How does a nanobody hold on to a surface that is part charge and part grease? The site on this bacterial EVE domain-containing protein combines a helix bearing a tyrosine, an aspartate and an arginine with a strand where valine and proline sit among more charged residues. A binder has to cover the nonpolar parts without stranding the polar groups beside them.

The target sequence: MPTTWLCKTEPDDYSYDDLARDGKTVWDGVNNPAANINIRAMKPGDHALIYHTGNEKRIAGLARVVSAPYEDPKHPGLNGKGEIARPVVDLEPVRPAKKDLTLADIKADPRFEIDGFELVRLARLSVMPVPPEAWKLIKAGAGL

The starting nanobody: EVQLVESGGGLVQAGGSLRLSCVASGITVEESNLAWYRQPPGNERDWVATILGGLLVYADSVKGRFTVSRDNAKNTLYLQMNSLEPEDTATYYCWDNWNKIWGQGTLVTVSS

Both chains are numbered sequentially, so positions do not follow an antibody numbering scheme. Every structure and outcome here is computed, with no measured affinity behind it.

At the start, the binder's N33 (CDR1) and N97 (CDR3) hydrogen bond to the backbone of the target's A20 and R21, respectively. Framework residue W47 and CDR2's T50, L55 and V57 lie along the target helix, while L52 and CDR3's W98 meet the strand. Each trial makes its swaps on the best design so far, the parent sequence.

## Trial 1: V57K/N97T

V57K/N97T is predicted to underperform the parent sequence by a wide margin. The binder's V57 rests against the target's D17, and N97 bonds to the backbone of R21. Lysine might seem a natural partner for aspartate, but the variant has no reliable placement in which to look for a salt bridge. Threonine may be too short to keep the backbone bond, though either swap could be responsible.

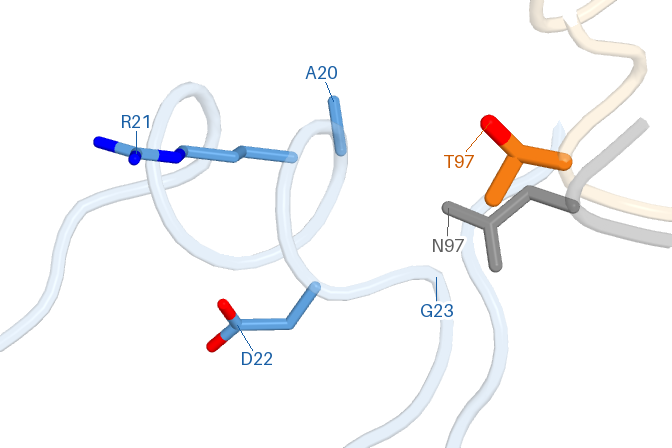
N97T near the target's A20, R21, D22 and G23, with the old side chain gray, the new one orange and target residues blue. Only one of the repeated predictions is pictured each time, with dashes for its possible hydrogen bonds; only those that persist from model to model count as bonds in the text.

## Trial 2: L55T

With L55T in place, the modelled binder holds the target much more loosely. L55 in CDR2 spans the target's Y16, D17 and P96, and with threonine there the complex becomes uncertain. A shorter, more polar side chain probably cannot cover both the tyrosine and proline rings.

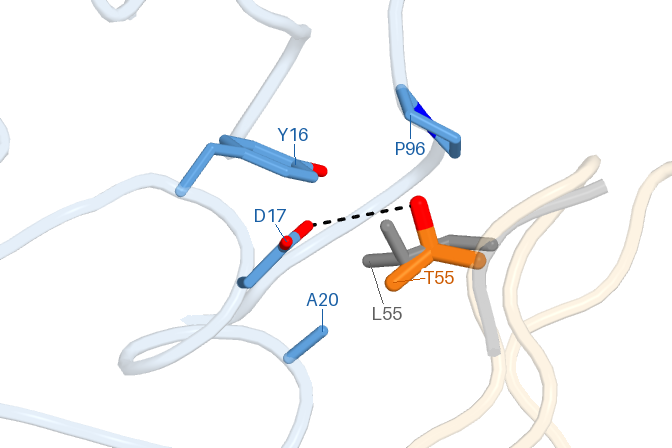
L55T beside the target's Y16, D17, A20 and P96.

## Trial 3: N33W

N33W gives a binder expected to be far weaker than the parent sequence. It replaces the amide that bonds to the target's A20 backbone with a large indole, and no dependable binding arrangement emerges. Crowding is one plausible cause, and the missing hydrogen bond is another.

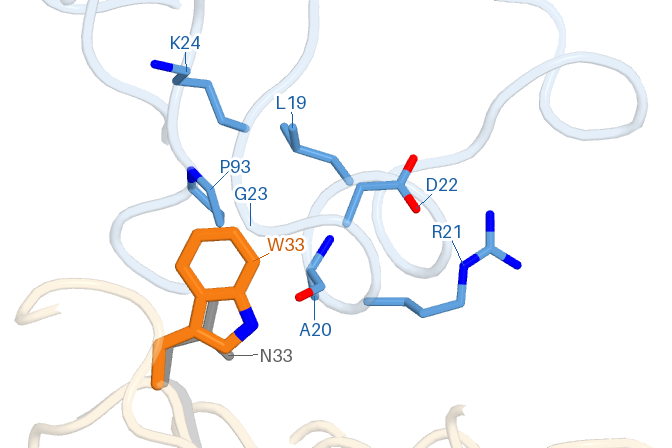
N33W laid onto the earlier pose, near the target's A20, G23 and P93.

## Trial 4: G53E/W98Y

On this prediction, G53E/W98Y would weaken binding greatly. The binder's G53 has no consistent target contact, while W98 leans on the target's V94. The variant cannot be placed with confidence. Losing glycine may strain the CDR2 turn, and tyrosine offers less surface than tryptophan, but this pair cannot separate those effects.

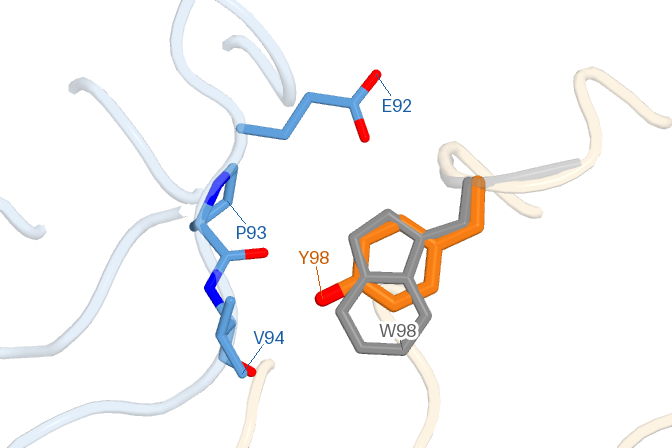
W98Y laid onto the earlier pose, beside the target's E92, P93 and V94.

## Trial 5: L55D

L55D falls far behind the parent sequence in the prediction, with no settled complex. Aspartate would put a negative charge next to the target's D17 and remove the leucine covering Y16 and P96. Since neutral threonine also does badly, the loss of nonpolar bulk is the likelier common cause.

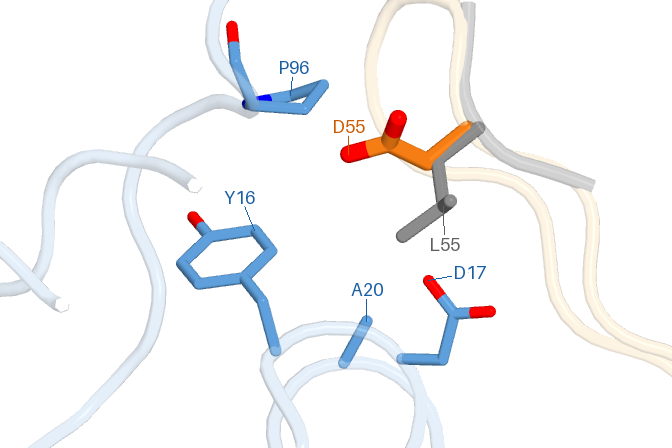
L55D laid onto the earlier pose, among the target's Y16, D17, A20 and P96.

## Trial 6: T28I/W98Y

Carrying T28I/W98Y, the binder is predicted to bind more tightly, and both swaps enter the parent sequence. Position 28 in CDR1 makes no steady target contact before or after. Y98 gives up tryptophan's contact with the target's V94, and N97 loses its bond to the R21 backbone.

These contacts do not explain the gain, and neither swap can claim it alone. Tyrosine is evidently tolerable at 98, however, which points suspicion at G53E in trial 4.

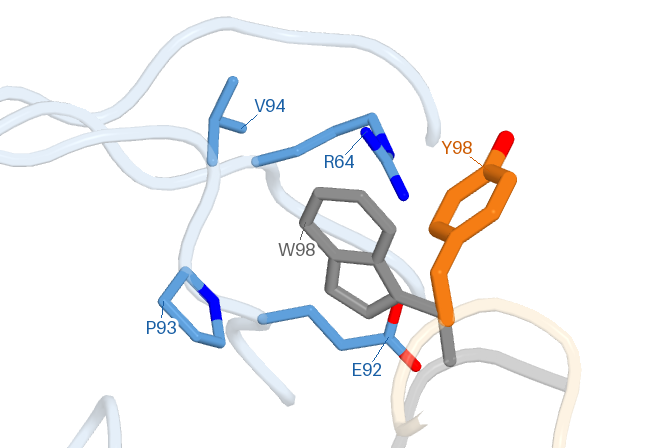
W98Y with the target's R64, E92, P93 and V94.

## Trial 7: T50N

T50N yields a binder modelled as looser than the parent sequence. Threonine lies against the target's A20 and R21, and asparagine trades that packing for a hydrogen bond to the A20 backbone. The bond apparently fails to repay the lost fit, perhaps because an amide must shed water to make it. T50 stays.

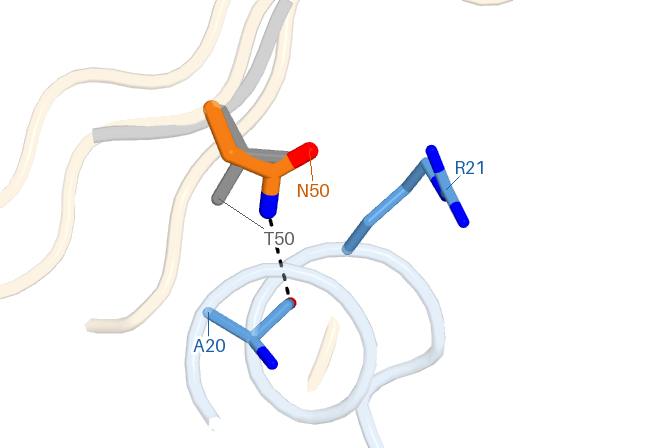
T50N next to the target's A20 and R21.

## Trial 8: N33F/L52K

N33F/L52K would, by this calculation, make binding much weaker, and the nanobody's position becomes doubtful. Phenylalanine removes the binder's bond to the target's A20, while lysine brings a charge to where L52 covers P93, V94 and P96. An oversized ring and a charge on a nonpolar patch are both plausible liabilities.

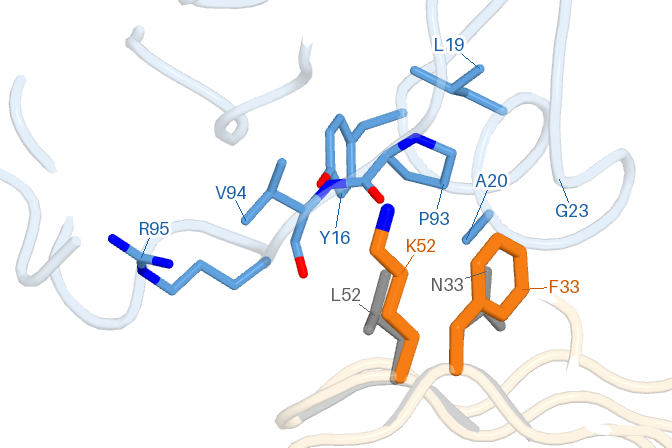
N33F/L52K laid onto the earlier pose, near the target's Y16, A20, P93 and V94.

## Trial 9: L52I/N97D

L52I/N97D is computed to trail the parent sequence badly, with no trustworthy interface. Both swaps look mild. Yet isoleucine branches closer to the backbone than leucine, which could spoil the fit against the target's P93, V94 and P96. The binder's N97 now sits against the target's G23, where aspartate would add charge and remove a hydrogen bond donor. Either change could account for the drop.

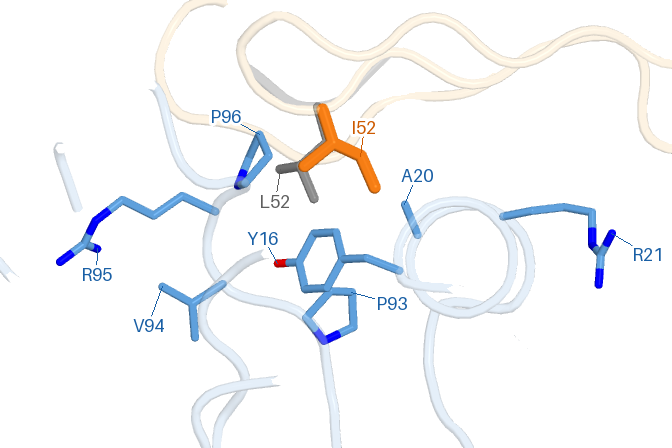
L52I laid onto the earlier pose, near the target's Y16, P93, V94 and P96.

## Trial 10: G54D

With G54D, the binder is expected to bind about as before. Glycine and aspartate alike only graze the target's P96, so this CDR2 position probably leaves the new charge in water. The parent sequence is unchanged.

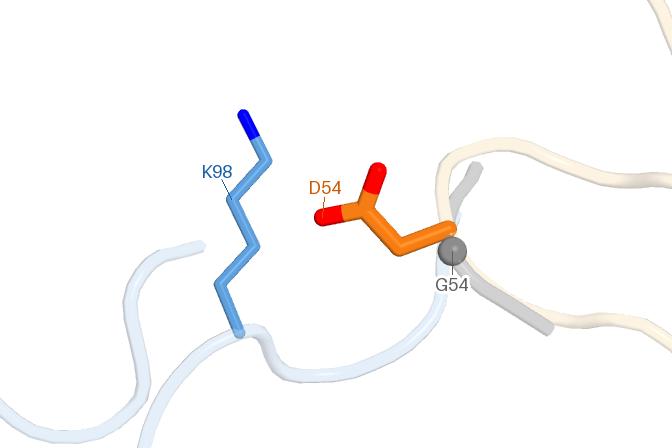
G54D with the target's K98.

## Trial 11: N97Q/Y98Q

N97Q/Y98Q comes out as a far looser binder in the model, and its docking is unresolved. Glutamine keeps the amide of N97 but extends it by one carbon, perhaps too far for a residue already against the target's G23. Y98 has no steady target contact to lose, which makes position 97 the more obvious suspect without proving it.

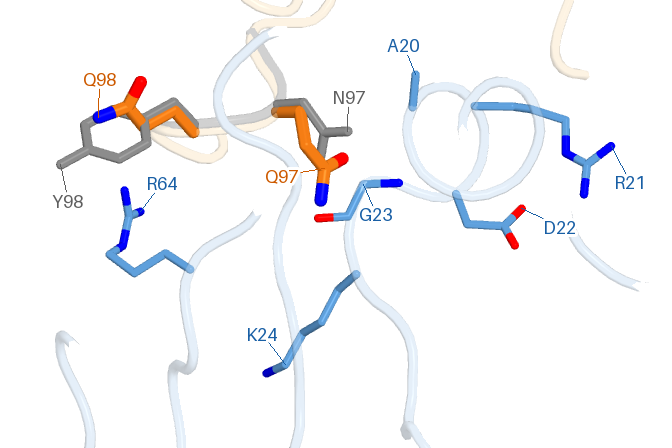
N97Q/Y98Q laid onto the earlier pose, near the target's R21, G23 and R64.

## Trial 12: N33V

On this prediction, N33V strengthens binding, and it joins the parent sequence. Valine gives up the hydrogen bond to the target's A20 and instead nestles against P93 and V94. The binder's T50 takes over bonding to the A20 backbone. Nearby, L52 gains the target's Y16 and releases V94, while L55 leaves D17.

The likely benefit is added nonpolar contact with the backbone group still satisfied. It also suggests that tryptophan's trouble in trial 3 is size, since the asparagine's bond proves dispensable.

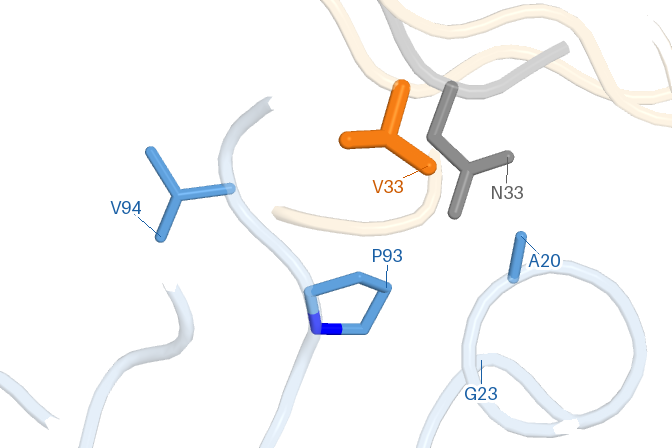
N33V among the target's A20, G23, P93 and V94.

## Trial 13: N97H

N97H is predicted to underperform the parent sequence severely. By now the binder's N97 both touches the target's G23 and hydrogen bonds to its backbone. Histidine can form hydrogen bonds too, but the variant finds no convincing position on the target. This swap isolates position 97 and suggests that the amide's particular size and geometry matter.

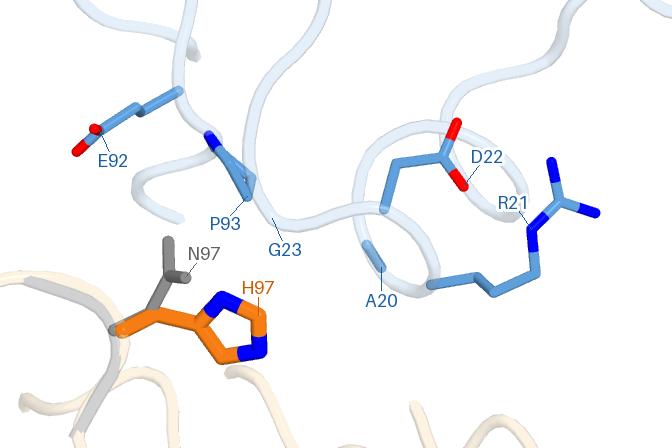
N97H laid onto the earlier pose, near the target's R21, D22, G23 and E92.

## Trial 14: N97S/Y98F

With N97S/Y98F, modelled binding becomes much looser and the complex is poorly defined. Serine may not reach the target's G23 backbone as asparagine does. Phenylalanine removes the hydroxyl from the binder's Y98, which in this parent lies against the target's R64. The swaps are confounded, although the result fits the other replacements of N97.

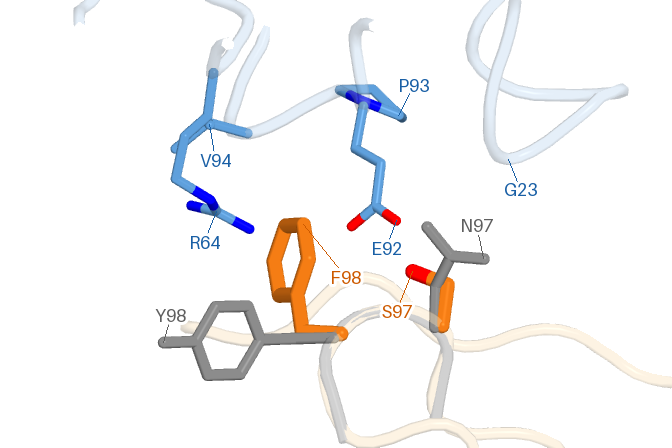
N97S/Y98F laid onto the earlier pose, near the target's G23, R64 and E92.

## Trial 15: G54D/Y98L

G54D/Y98L gives a binder expected to be tighter than the parent sequence, and both swaps are kept. D54 still only brushes the target's P96, and L98 makes less contact with R64 than tyrosine does, so the contacts offer no clear explanation. The neutral result for G54D in trial 10 hints that leucine is responsible, but that test uses a different parent.

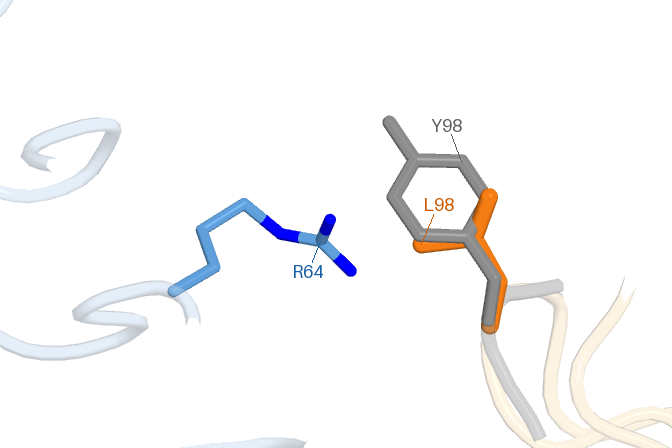
Y98L beside the target's R64.

## Trial 16: E31D

E31D would make no real difference to predicted binding. This CDR1 swap shortens the side chain and keeps its charge, and neither version makes lasting contact with the target. The parent sequence retains E31.

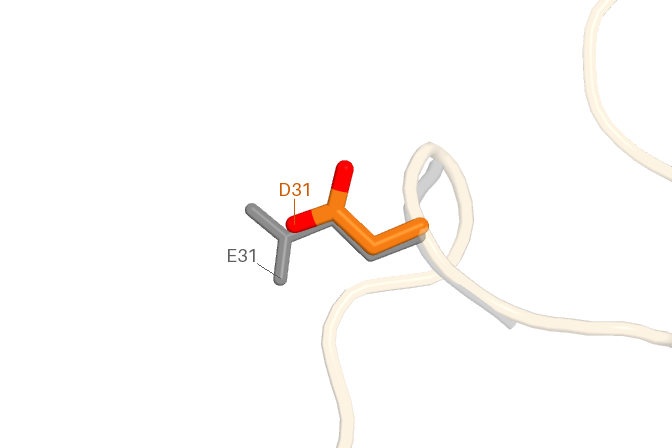
E31D, with no target residue close enough to be drawn.

## Trial 17: V33A

V33A underperforms the parent sequence in the model and is set aside. The binder's V33 rests on the target's P93, while alanine makes no steady contact. L52 picks up the target's V94 and R95, but T50 loses its bond to the A20 backbone. Alanine seems to underfill a space that valine suits and the aromatic rings probably overfill.

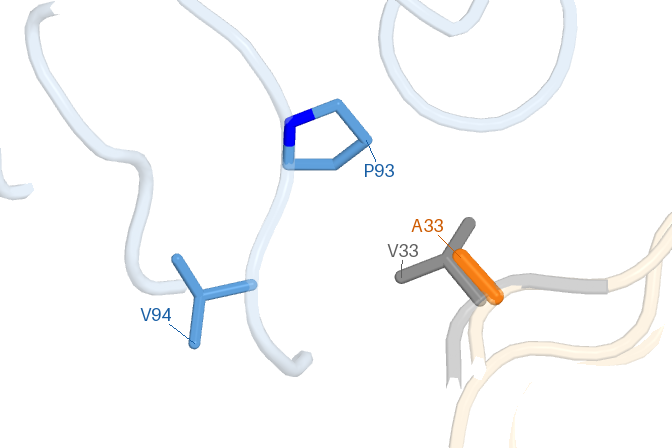
V33A opposite the target's P93 and V94.

## Trial 18: T50I/G53F

With T50I/G53F, the binder is predicted to hold on far more weakly, and no credible complex forms. Isoleucine lacks the hydroxyl with which T50 can bond to the target's A20 backbone. Phenylalanine adds a large ring where G53 only skims the target's P96. Both are reasonable suspects, and neither is tested alone.

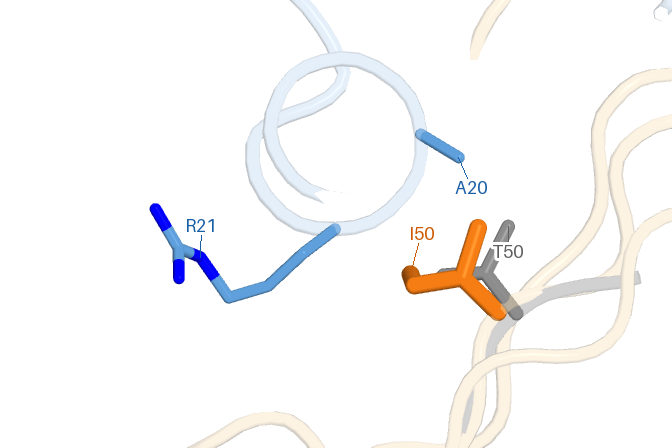
T50I laid onto the earlier pose, beside the target's A20 and R21.

## What the target wants

The best design comes from trial 15 and differs from the start by T28I/N33V/G54D/W98L. Its predicted binding is far better than the starting nanobody's, and its interface is modelled with confidence.

The final sequence: EVQLVESGGGLVQAGGSLRLSCVASGIIVEESVLAWYRQPPGNERDWVATILGDLLVYADSVKGRFTVSRDNAKNTLYLQMNSLEPEDTATYYCWDNLNKIWGQGTLVTVSS

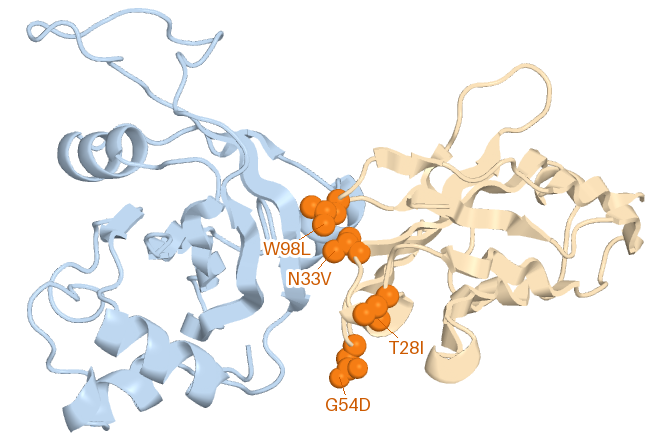
The final complex, with the target pale blue, the binder pale orange and the side chains that differ from the start as orange spheres.

The predictions favor well-fitted aliphatic side chains over the target's rings. The binder's V33 covers the target's P93, L52 covers Y16, P93 and P96, and L55 covers Y16 and P96. Position 33 prefers valine to asparagine, alanine or tryptophan, and position 55 prefers leucine to short polar residues. L52 looks worth keeping, though it is only ever changed in pairs.

They also favor small, neutral polar residues facing the target's backbone. The binder's T50 both packs and hydrogen bonds at A20, and N97 does the same at G23. Every variant that replaces either is predicted to bind worse, although most carry a second swap. The binder's W47 against the target's R21, V57 against D17, and a salt bridge from K100 to E92 complete the interface, but none is tested alone.

There is more freedom at the edges, where binder positions 31 and 54 accept aspartate and 98 needs no aromatic ring. The changes to avoid, on these predictions, are large rings at 33, polar or charged residues in place of the CDR2 leucines, any replacement of T50 or N97 and, more tentatively, a side chain at G53.